The target is a bacterial BrnT family toxin.

Target sequence: MFEFDPNKSASNLEKHGIDFITAQQLWQDDYRLAVPAKTQGEERFALIAKLNQKVWTAVYTERGGNIRIISVRRAREKEEQLYEHYGI

Starting nanobody, numbered sequentially along the chain: QVQLQESGGGLVQSGGSLRLSCAASRNFFFMYPMGWYRQAPGNQRELVASITKHGRTDYVDSVKGRFTISRDIAENTVYLQMNSLNPEDTAVYYCKGVYIADFEPTDYWGKGTQVTVSS

The predicted pose of the binder on its target:
């Protein structure tokens, strides 16, 4: 279901305050907004979703029916506005 | 490249029914909300019905109870079932979707299909 690089997950926790195990809960938000992200190769997506009263943006790819988490950070103001407007 | 194509318009007598279809040329999972708009000569284009990603629908008051928006996710198609038509429903009907890429929403419109209701 989910896959990720453990070293990147640890680095993400240090830098952004969330590891990729915890970030998997973002996919349980019924109002989550998944959109294509700009790429220069492998197709990537952004998930804007709420967890613990905070809105996060996760960058991921899909590989063989699995979700590969690449990075997770707090949503920017515009991304939060998109979540509120289109996540319904 | 995403394209929207309407079909199902035509001439119908008052009291009749039509079903409009809007097909996307590619997977439109990222095209919500989707909706139907109409424009009669001399008027502004107005929203008729919309459907959100989670299936929430909305209608302009003048069509409530007569029109139904629905979708077939597997076929990438949105429908407008129009019942109890009257001449004031005469208009060009347009399909619209909102595509969000790189955090930028963009409206996509179909070319329109004419609906004419004779008295």
């Amino acid at each position: 279901m989910f896959e990720f690089d453990p070293n990147k997950s640890a680095s993400n926790l240090e830098k952004h305050g969330i590891d990729f195990i915890t970030a998997q809960q973002l996919w349980q938000d019924d109002y989550r907004l998944a959109v294509p992200a700009k790429t220069q190769g492998e197709e990537r997506f952004a998930l804007i979703a709420k967890l613990n009263q905070k809105v996060w943006t996760a960058v991921y790819t899909e590989r063989g029916g699995n979700i590969r988490i690449i990075s997770v950070r707090r949503a920017r103001e515009k991304e939060e506005q998109l979540y509120e407007h289109y996540g319904i | 490249q995403v394209q929207l194509q309407e079909s199902g318009g035509g001439l119908v007598q008052s009291g009749g029914s039509l079903r409009l279809s809007c097909a996307a040329s590619r997977n439109f999972f990222f095209m919500y909300p989707m909706g139907w708009y109409r424009q009669a000569p001399g008027n502004q284009r107005e929203l008729v019905a919309s459907i959100t990603k989670h299936g929430r629908t909305d209608y302009v008051d003048s069509v409530k109870g007569r029109f139904t928006i629905s979708r077939d996710i597997a076929e990438n198609t949105v429908y407008l079932q129009m019942n109890s038509l009257n001449p004031e429903d005469t208009a060009v009907y347009y399909c619209k979707g909102v595509y969000i890429a790189d955090f930028e929403p963009t409206d996509y419109w179909g070319k329109g299909t004419q609906v004419t209701v004779s008295s």

Every structure and every effect on binding described here is a computational prediction, not a measurement.

The first variant combines D102Y, F103Y and P105M in the binder's CDR3. D102 makes a backbone hydrogen bond with target P36 and touches K38, while P105 rests on target L82 and Y86. F103 nestles among target V35, A46, I48, T57, E79 and L82. The predicted affinity sinks far below that of the starting design. No reliable pose emerges, so the loss cannot be traced to one substitution.

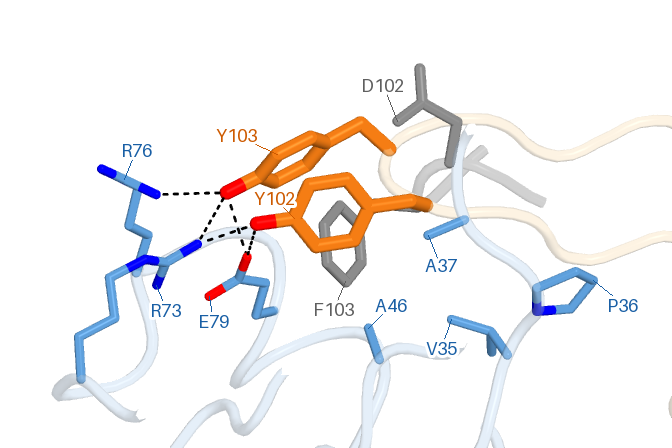
D102Y and F103Y near target V35, P36, A46 and E79, with old side chains gray, new ones orange and target residues blue. Throughout, dashed lines are the polar contacts of just the one model drawn; the text follows the consensus of the predictions, so the two can differ.

E104Y replaces a CDR3 glutamate that forms a salt bridge with target K78. The computed call on binding is no real change, and the starting design is kept. The tyrosine lies against K78, which suggests that packing can stand in for the charge pair.

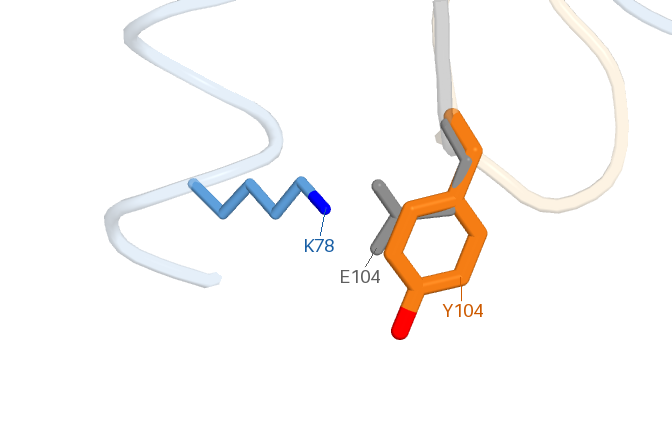
E104Y beside target K78.

P33F, in CDR1, replaces a proline that touches target Y86. The predicted strength of binding stays about level, and the substitution is not kept. F33 finds no lasting contact, but the binder's Y32 gains contacts with target L33, A34 and Y86. These may offset the losses, which include the hydrogen bond from binder K53 to target R32.

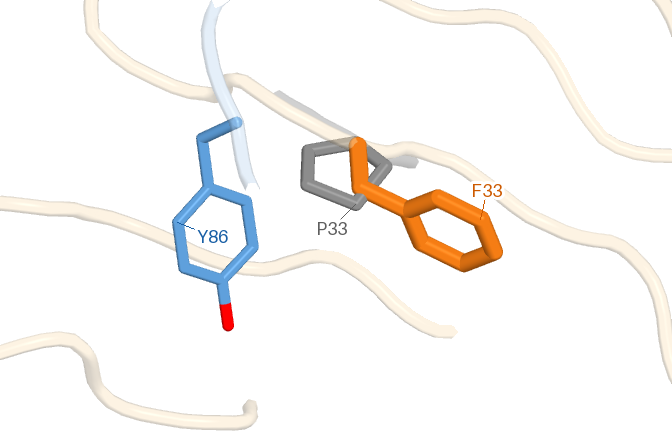
P33F beside target Y86.

The next variant carries F30I, V98F and F103Y. In CDR1, F30 covers target A34, V35, P36 and F45. In CDR3, V98 meets target Y86 and F103 fills its largely nonpolar pocket. Built from the starting design, this is predicted to be much the weaker binder. It has no dependable pose. A tyrosine hydroxyl may suit the pocket poorly, but F103Y is never tried alone.

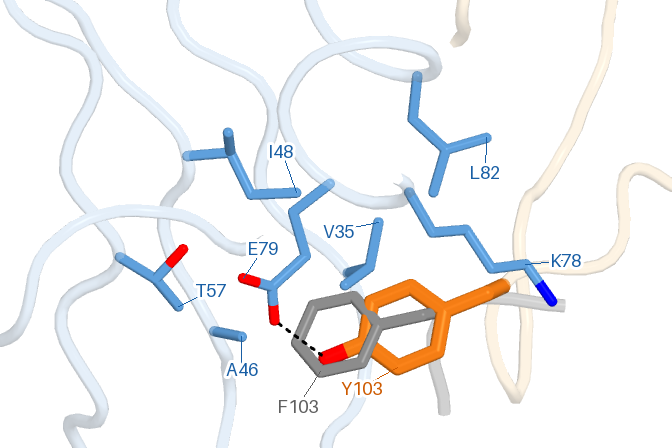
F103Y among target V35, A46, I48, T57 and L82.

R56Y in CDR2 is combined with Y99N and P105M in CDR3. R56 and Y99 only graze target I88 and P36, respectively, whereas P105 sits against L82 and Y86. This binder is expected to stick far worse than the starting design. It cannot be placed with confidence, so contacts offer no explanation.

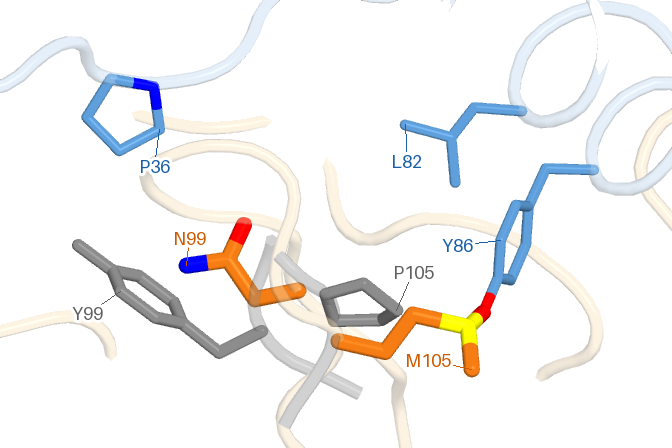
P105M and Y99N near target P36, L82 and Y86.

Y32V and P33G in CDR1 are joined by F103L. Y32 brushes target Y86, P33 rests on it, and F103 occupies the pocket. Together the substitutions are predicted to make a much looser binder. V32 reaches target L33 and Y86, but G33 has no stable contact, and L103 retains only E79 and L82. Leucine may be too small for the pocket, although the CDR1 changes could share the blame.

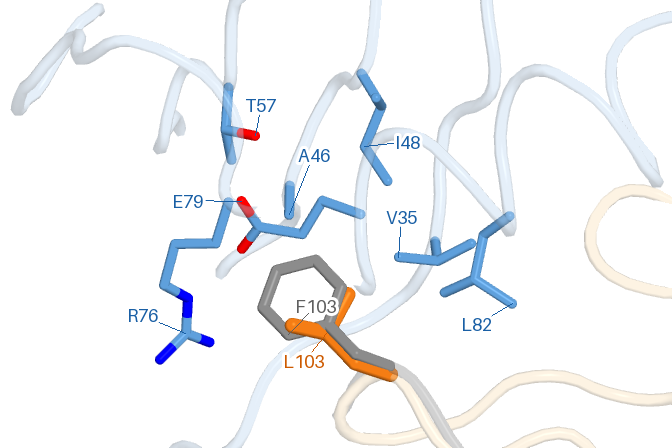
F103L among target V35, I48, E79 and L82.

I100L, D102S and F103V all fall in CDR3. I100 lies on target V35 and Y86, D102 bonds to the P36 backbone, and F103 reaches into the pocket. The modelled affinity falls far below that of the starting design. No trustworthy pose is found, although valine would be expected to leave much of the pocket empty.

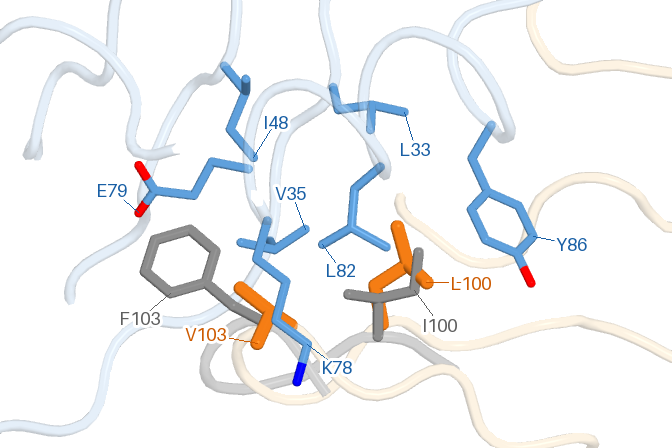
F103V and I100L near target V35, I48, L82 and Y86.

Y32E, P33L and P105L alter three binder residues around target Y86. Y32 touches it lightly, both prolines lean on it, and P105 also meets L82. The computed call is a large loss, with no settled pose. Removing two prolines may loosen the loops, but the new charge could also matter.

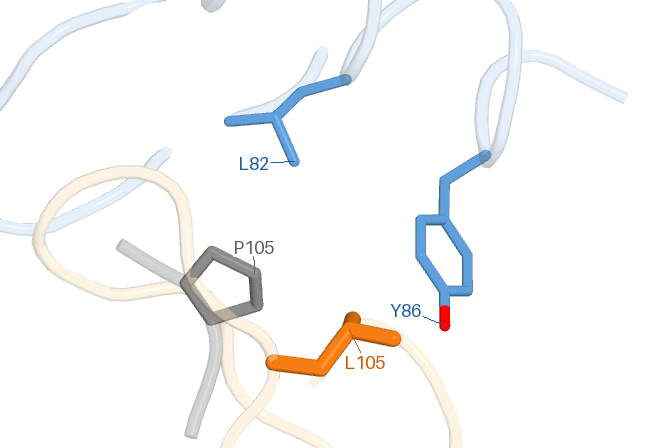
P105L beside target L82 and Y86.

H54N changes a CDR2 histidine that hydrogen-bonds to the backbone of target D30 and G87 and touches I88. The predicted strength of binding grows, and this variant becomes the best design so far. N54 keeps those contacts and adds a backbone-to-backbone hydrogen bond with I88. Binder K53 also gains a bond to the target's D30 backbone and a contact with G87. The smaller amide probably lets CDR2 settle closer to these loops.

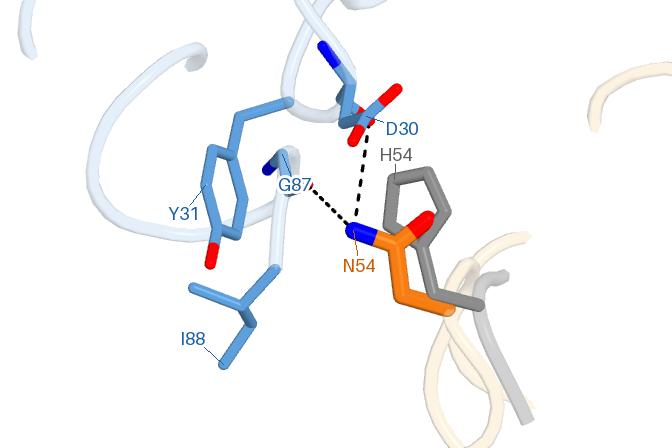
H54N among target D30, Y31, G87 and I88.

F29N and F30H in CDR1 come with A101R in CDR3. F29 has no regular target contact, F30 covers target A34, V35, P36 and F45, and A101 skims P36. Built on the H54N design, this variant is predicted to be the stronger binder, and it becomes the best design so far, carrying all four substitutions forward. H30 stays on target P36 and F45 and hydrogen-bonds to the A34 backbone. R101 lies on P36 and forms a salt bridge with target E43, while N29 makes no lasting contact. Binder I100 also reaches target L33. The new polar pairings plausibly help, but no substitution can be credited alone.

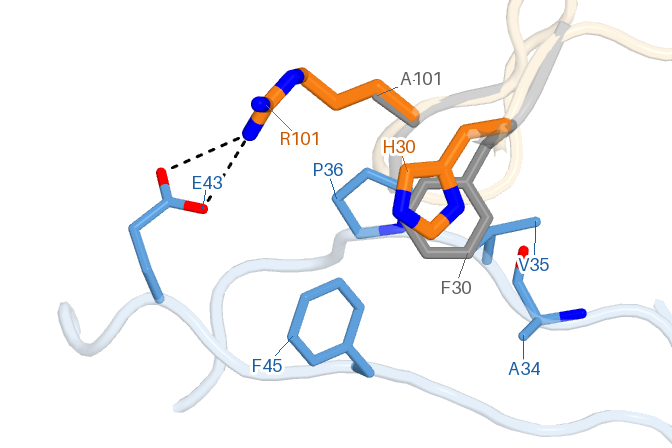
F30H and A101R near target A34, P36, E43 and F45.

I100F enlarges the CDR3 residue that now touches target L33, V35 and Y86. This binder is predicted to stick far worse than the best design so far. The ring gains target P36 and L82 but loses L33, the pose shifts, and binder T52 lets go of target I88. The extra bulk seems to displace the binder.

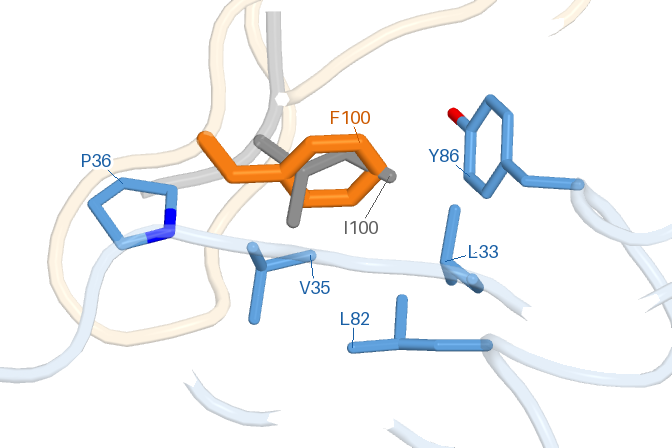
I100F among target L33, V35, P36, L82 and Y86.

I100M, R101T and E104F replace the isoleucine on target L33, V35 and Y86 and the residues paired with target E43 and K78. The computed result is a much looser binder. M100 trades L33 for L82, T101 touches only K38, and F104 has no consistent partner. Losing both salt bridges along with the L33 contact may explain the drop.

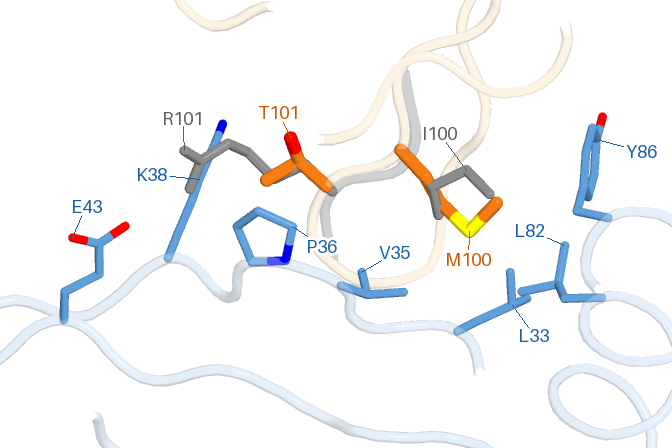
I100M and R101T near target L33, V35, K38, E43 and Y86.

I100V trims one carbon from the same isoleucine on target L33, V35 and Y86. The predicted affinity sinks below that of the best design so far, though less steeply than with I100F. Valine keeps V35 and Y86 but misses L33, as phenylalanine and methionine do. Isoleucine's length and branching appear to match this site.

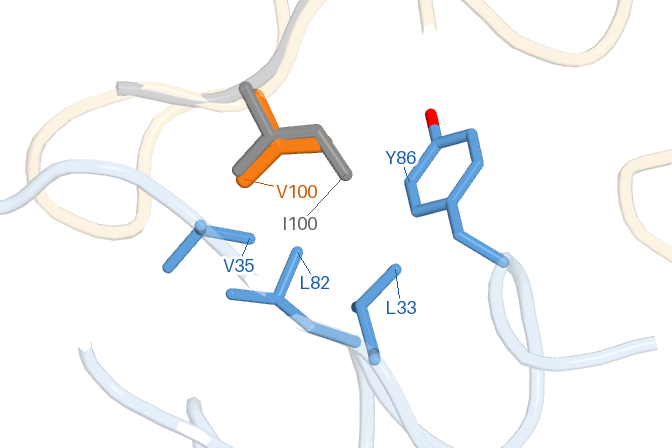
I100V among target L33, V35, L82 and Y86.

K53R changes a CDR2 lysine that hydrogen-bonds to the backbone of target D30, R32 and G87 and touches Y31 and G87. The computed call is a large loss. R53 makes none of these contacts and sits near the like charge of target R32, while binder T52 and N54 lose hydrogen bonds to I88. The broad guanidinium group probably cannot fit where lysine's compact amine does.

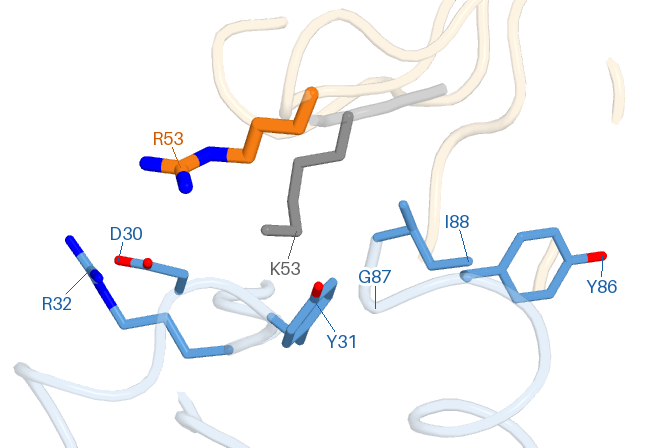
K53R near target D30, Y31, R32 and G87.

K53R is next combined with R101A and D102V. K53 holds the target's loop backbone, R101 pairs with target E43, and D102 bonds to the backbone of P36 and K38. The predicted strength of binding shrinks sharply. R53 has no persistent contact, A101 lacks the salt bridge, and V102 keeps the P36 bond but merely touches K38. Since K53R alone is so costly, the effect of the other two is unclear.

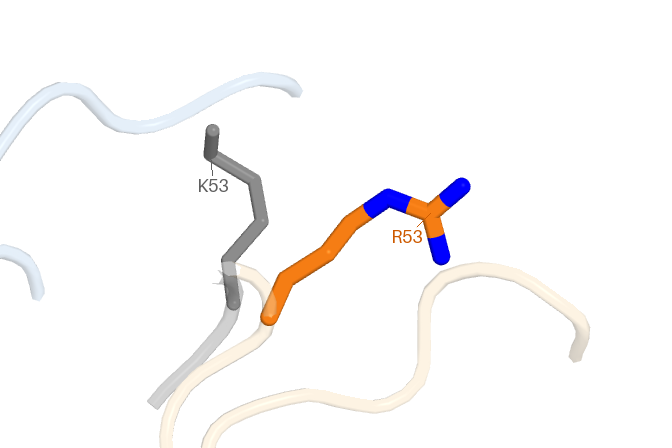
K53R, with the old binder laid onto the new pose and no target residue close enough to draw.

P33L, Y99W and F103W enlarge three binder side chains. P33 rests on target Y86, Y99 grazes P36, and F103 fills the pocket. Made from the best design so far, this is predicted to be much the weaker binder. No credible pose results. Tryptophan may overfill the pocket, but the three effects cannot be separated.

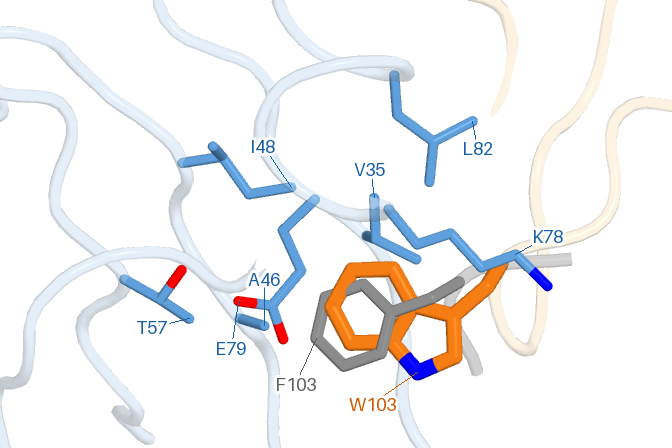
F103W among target V35, A46, I48, T57 and L82.

N54F replaces the CDR2 asparagine bonded to the backbone of target D30, G87 and I88. This binder is expected to stick far worse than the best design so far. F54 lies instead on target R32, A34 and L47, and binder T52 and K53 each lose a hydrogen bond. Unlike histidine or asparagine, phenylalanine has no side-chain hydrogen-bonding group, which probably unseats the loop.

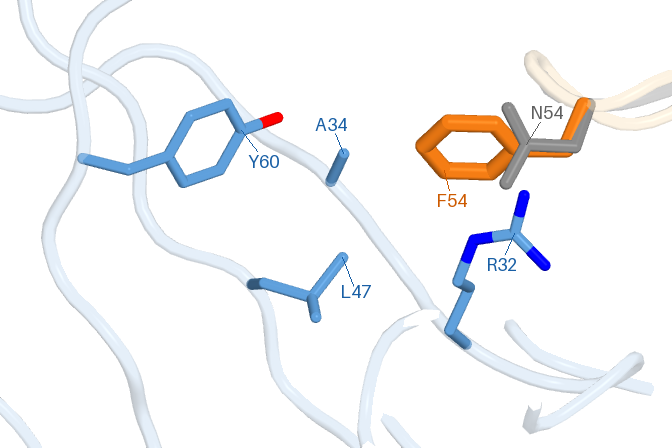
N54F near target R32, A34 and L47, with the old binder laid onto the new pose.

Y32S shortens a CDR1 tyrosine that now lies against target L33. The substitution is predicted to make a looser binder. Serine only brushes target Y86 and appears too small to cover L33.

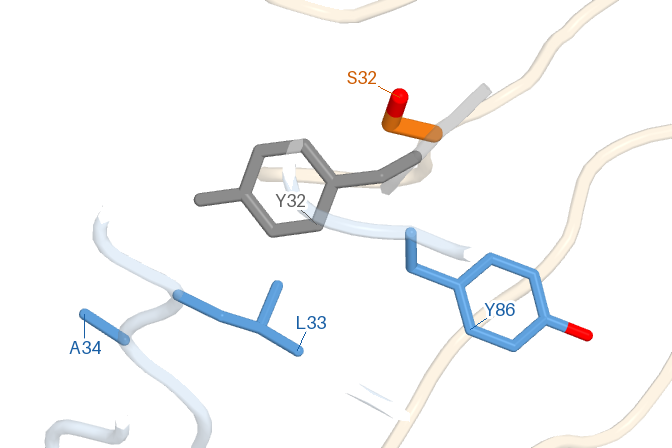
Y32S near target L33, A34 and Y86.

V98I adds one carbon to the CDR3 valine against target Y86. The modelled affinity falls below that of the best design so far. I98 still touches Y86, but binder Y32 and I100 both lose target L33, suggesting that the added bulk nudges its neighbors away.

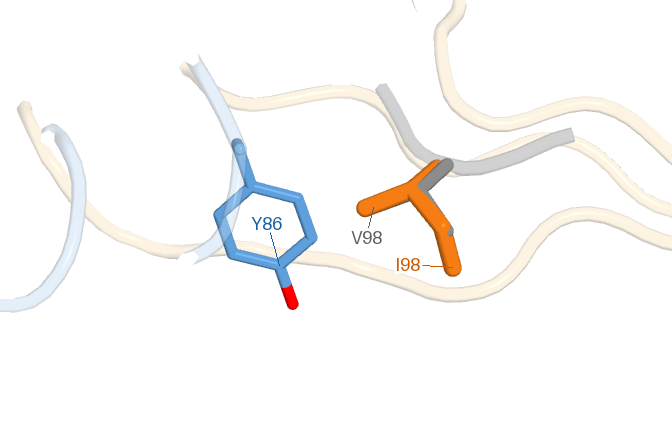
V98I beside target Y86.

The best design overall carries F29N, F30H, H54N and A101R. It is predicted to bind far better than the starting nanobody, and its interface is modelled with confidence.

Final sequence: QVQLQESGGGLVQSGGSLRLSCAASRNFNHMYPMGWYRQAPGNQRELVASITKNGRTDYVDSVKGRFTISRDIAENTVYLQMNSLNPEDTAVYYCKGVYIRDFEPTDYWGKGTQVTVSS

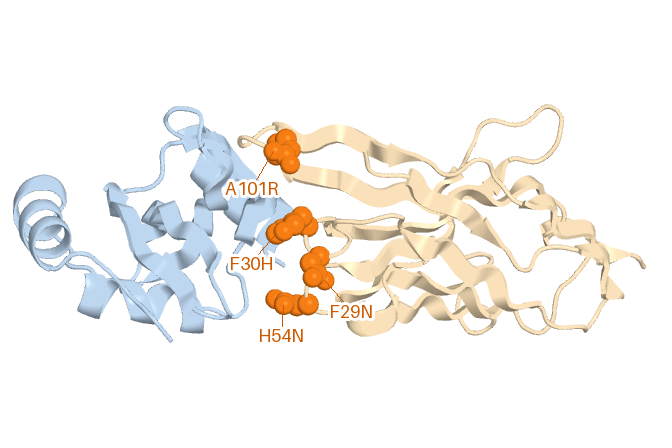
The final complex, with the target pale blue, the binder pale orange and the side chains that differ from the start as orange spheres.

Against this target, the predictions favor closely fitted nonpolar side chains on the surface running from target L33 and V35 to L82 and Y86. In the binder, these are Y32, V98, I100 and F103, supported by P105. Every variant that replaces F103 or P105 fares far worse, though always with other substitutions present. In CDR2, the predictions favor compact polar groups, with T52, K53 and N54 bonding to the backbone of target D30, R32, G87 and I88. Around target P36, they favor binder H30 and R101, which arrive together and pair with target A34 and E43, alongside the backbone bonds of binder D102. Binder positions 33 and 104 are more tolerant, accepting phenylalanine and tyrosine, respectively, in the starting design. The changes to avoid are arginine at binder position 53, phenylalanine at 54, extra bulk at 98, a larger or smaller side chain at 100, and a small polar one at 32.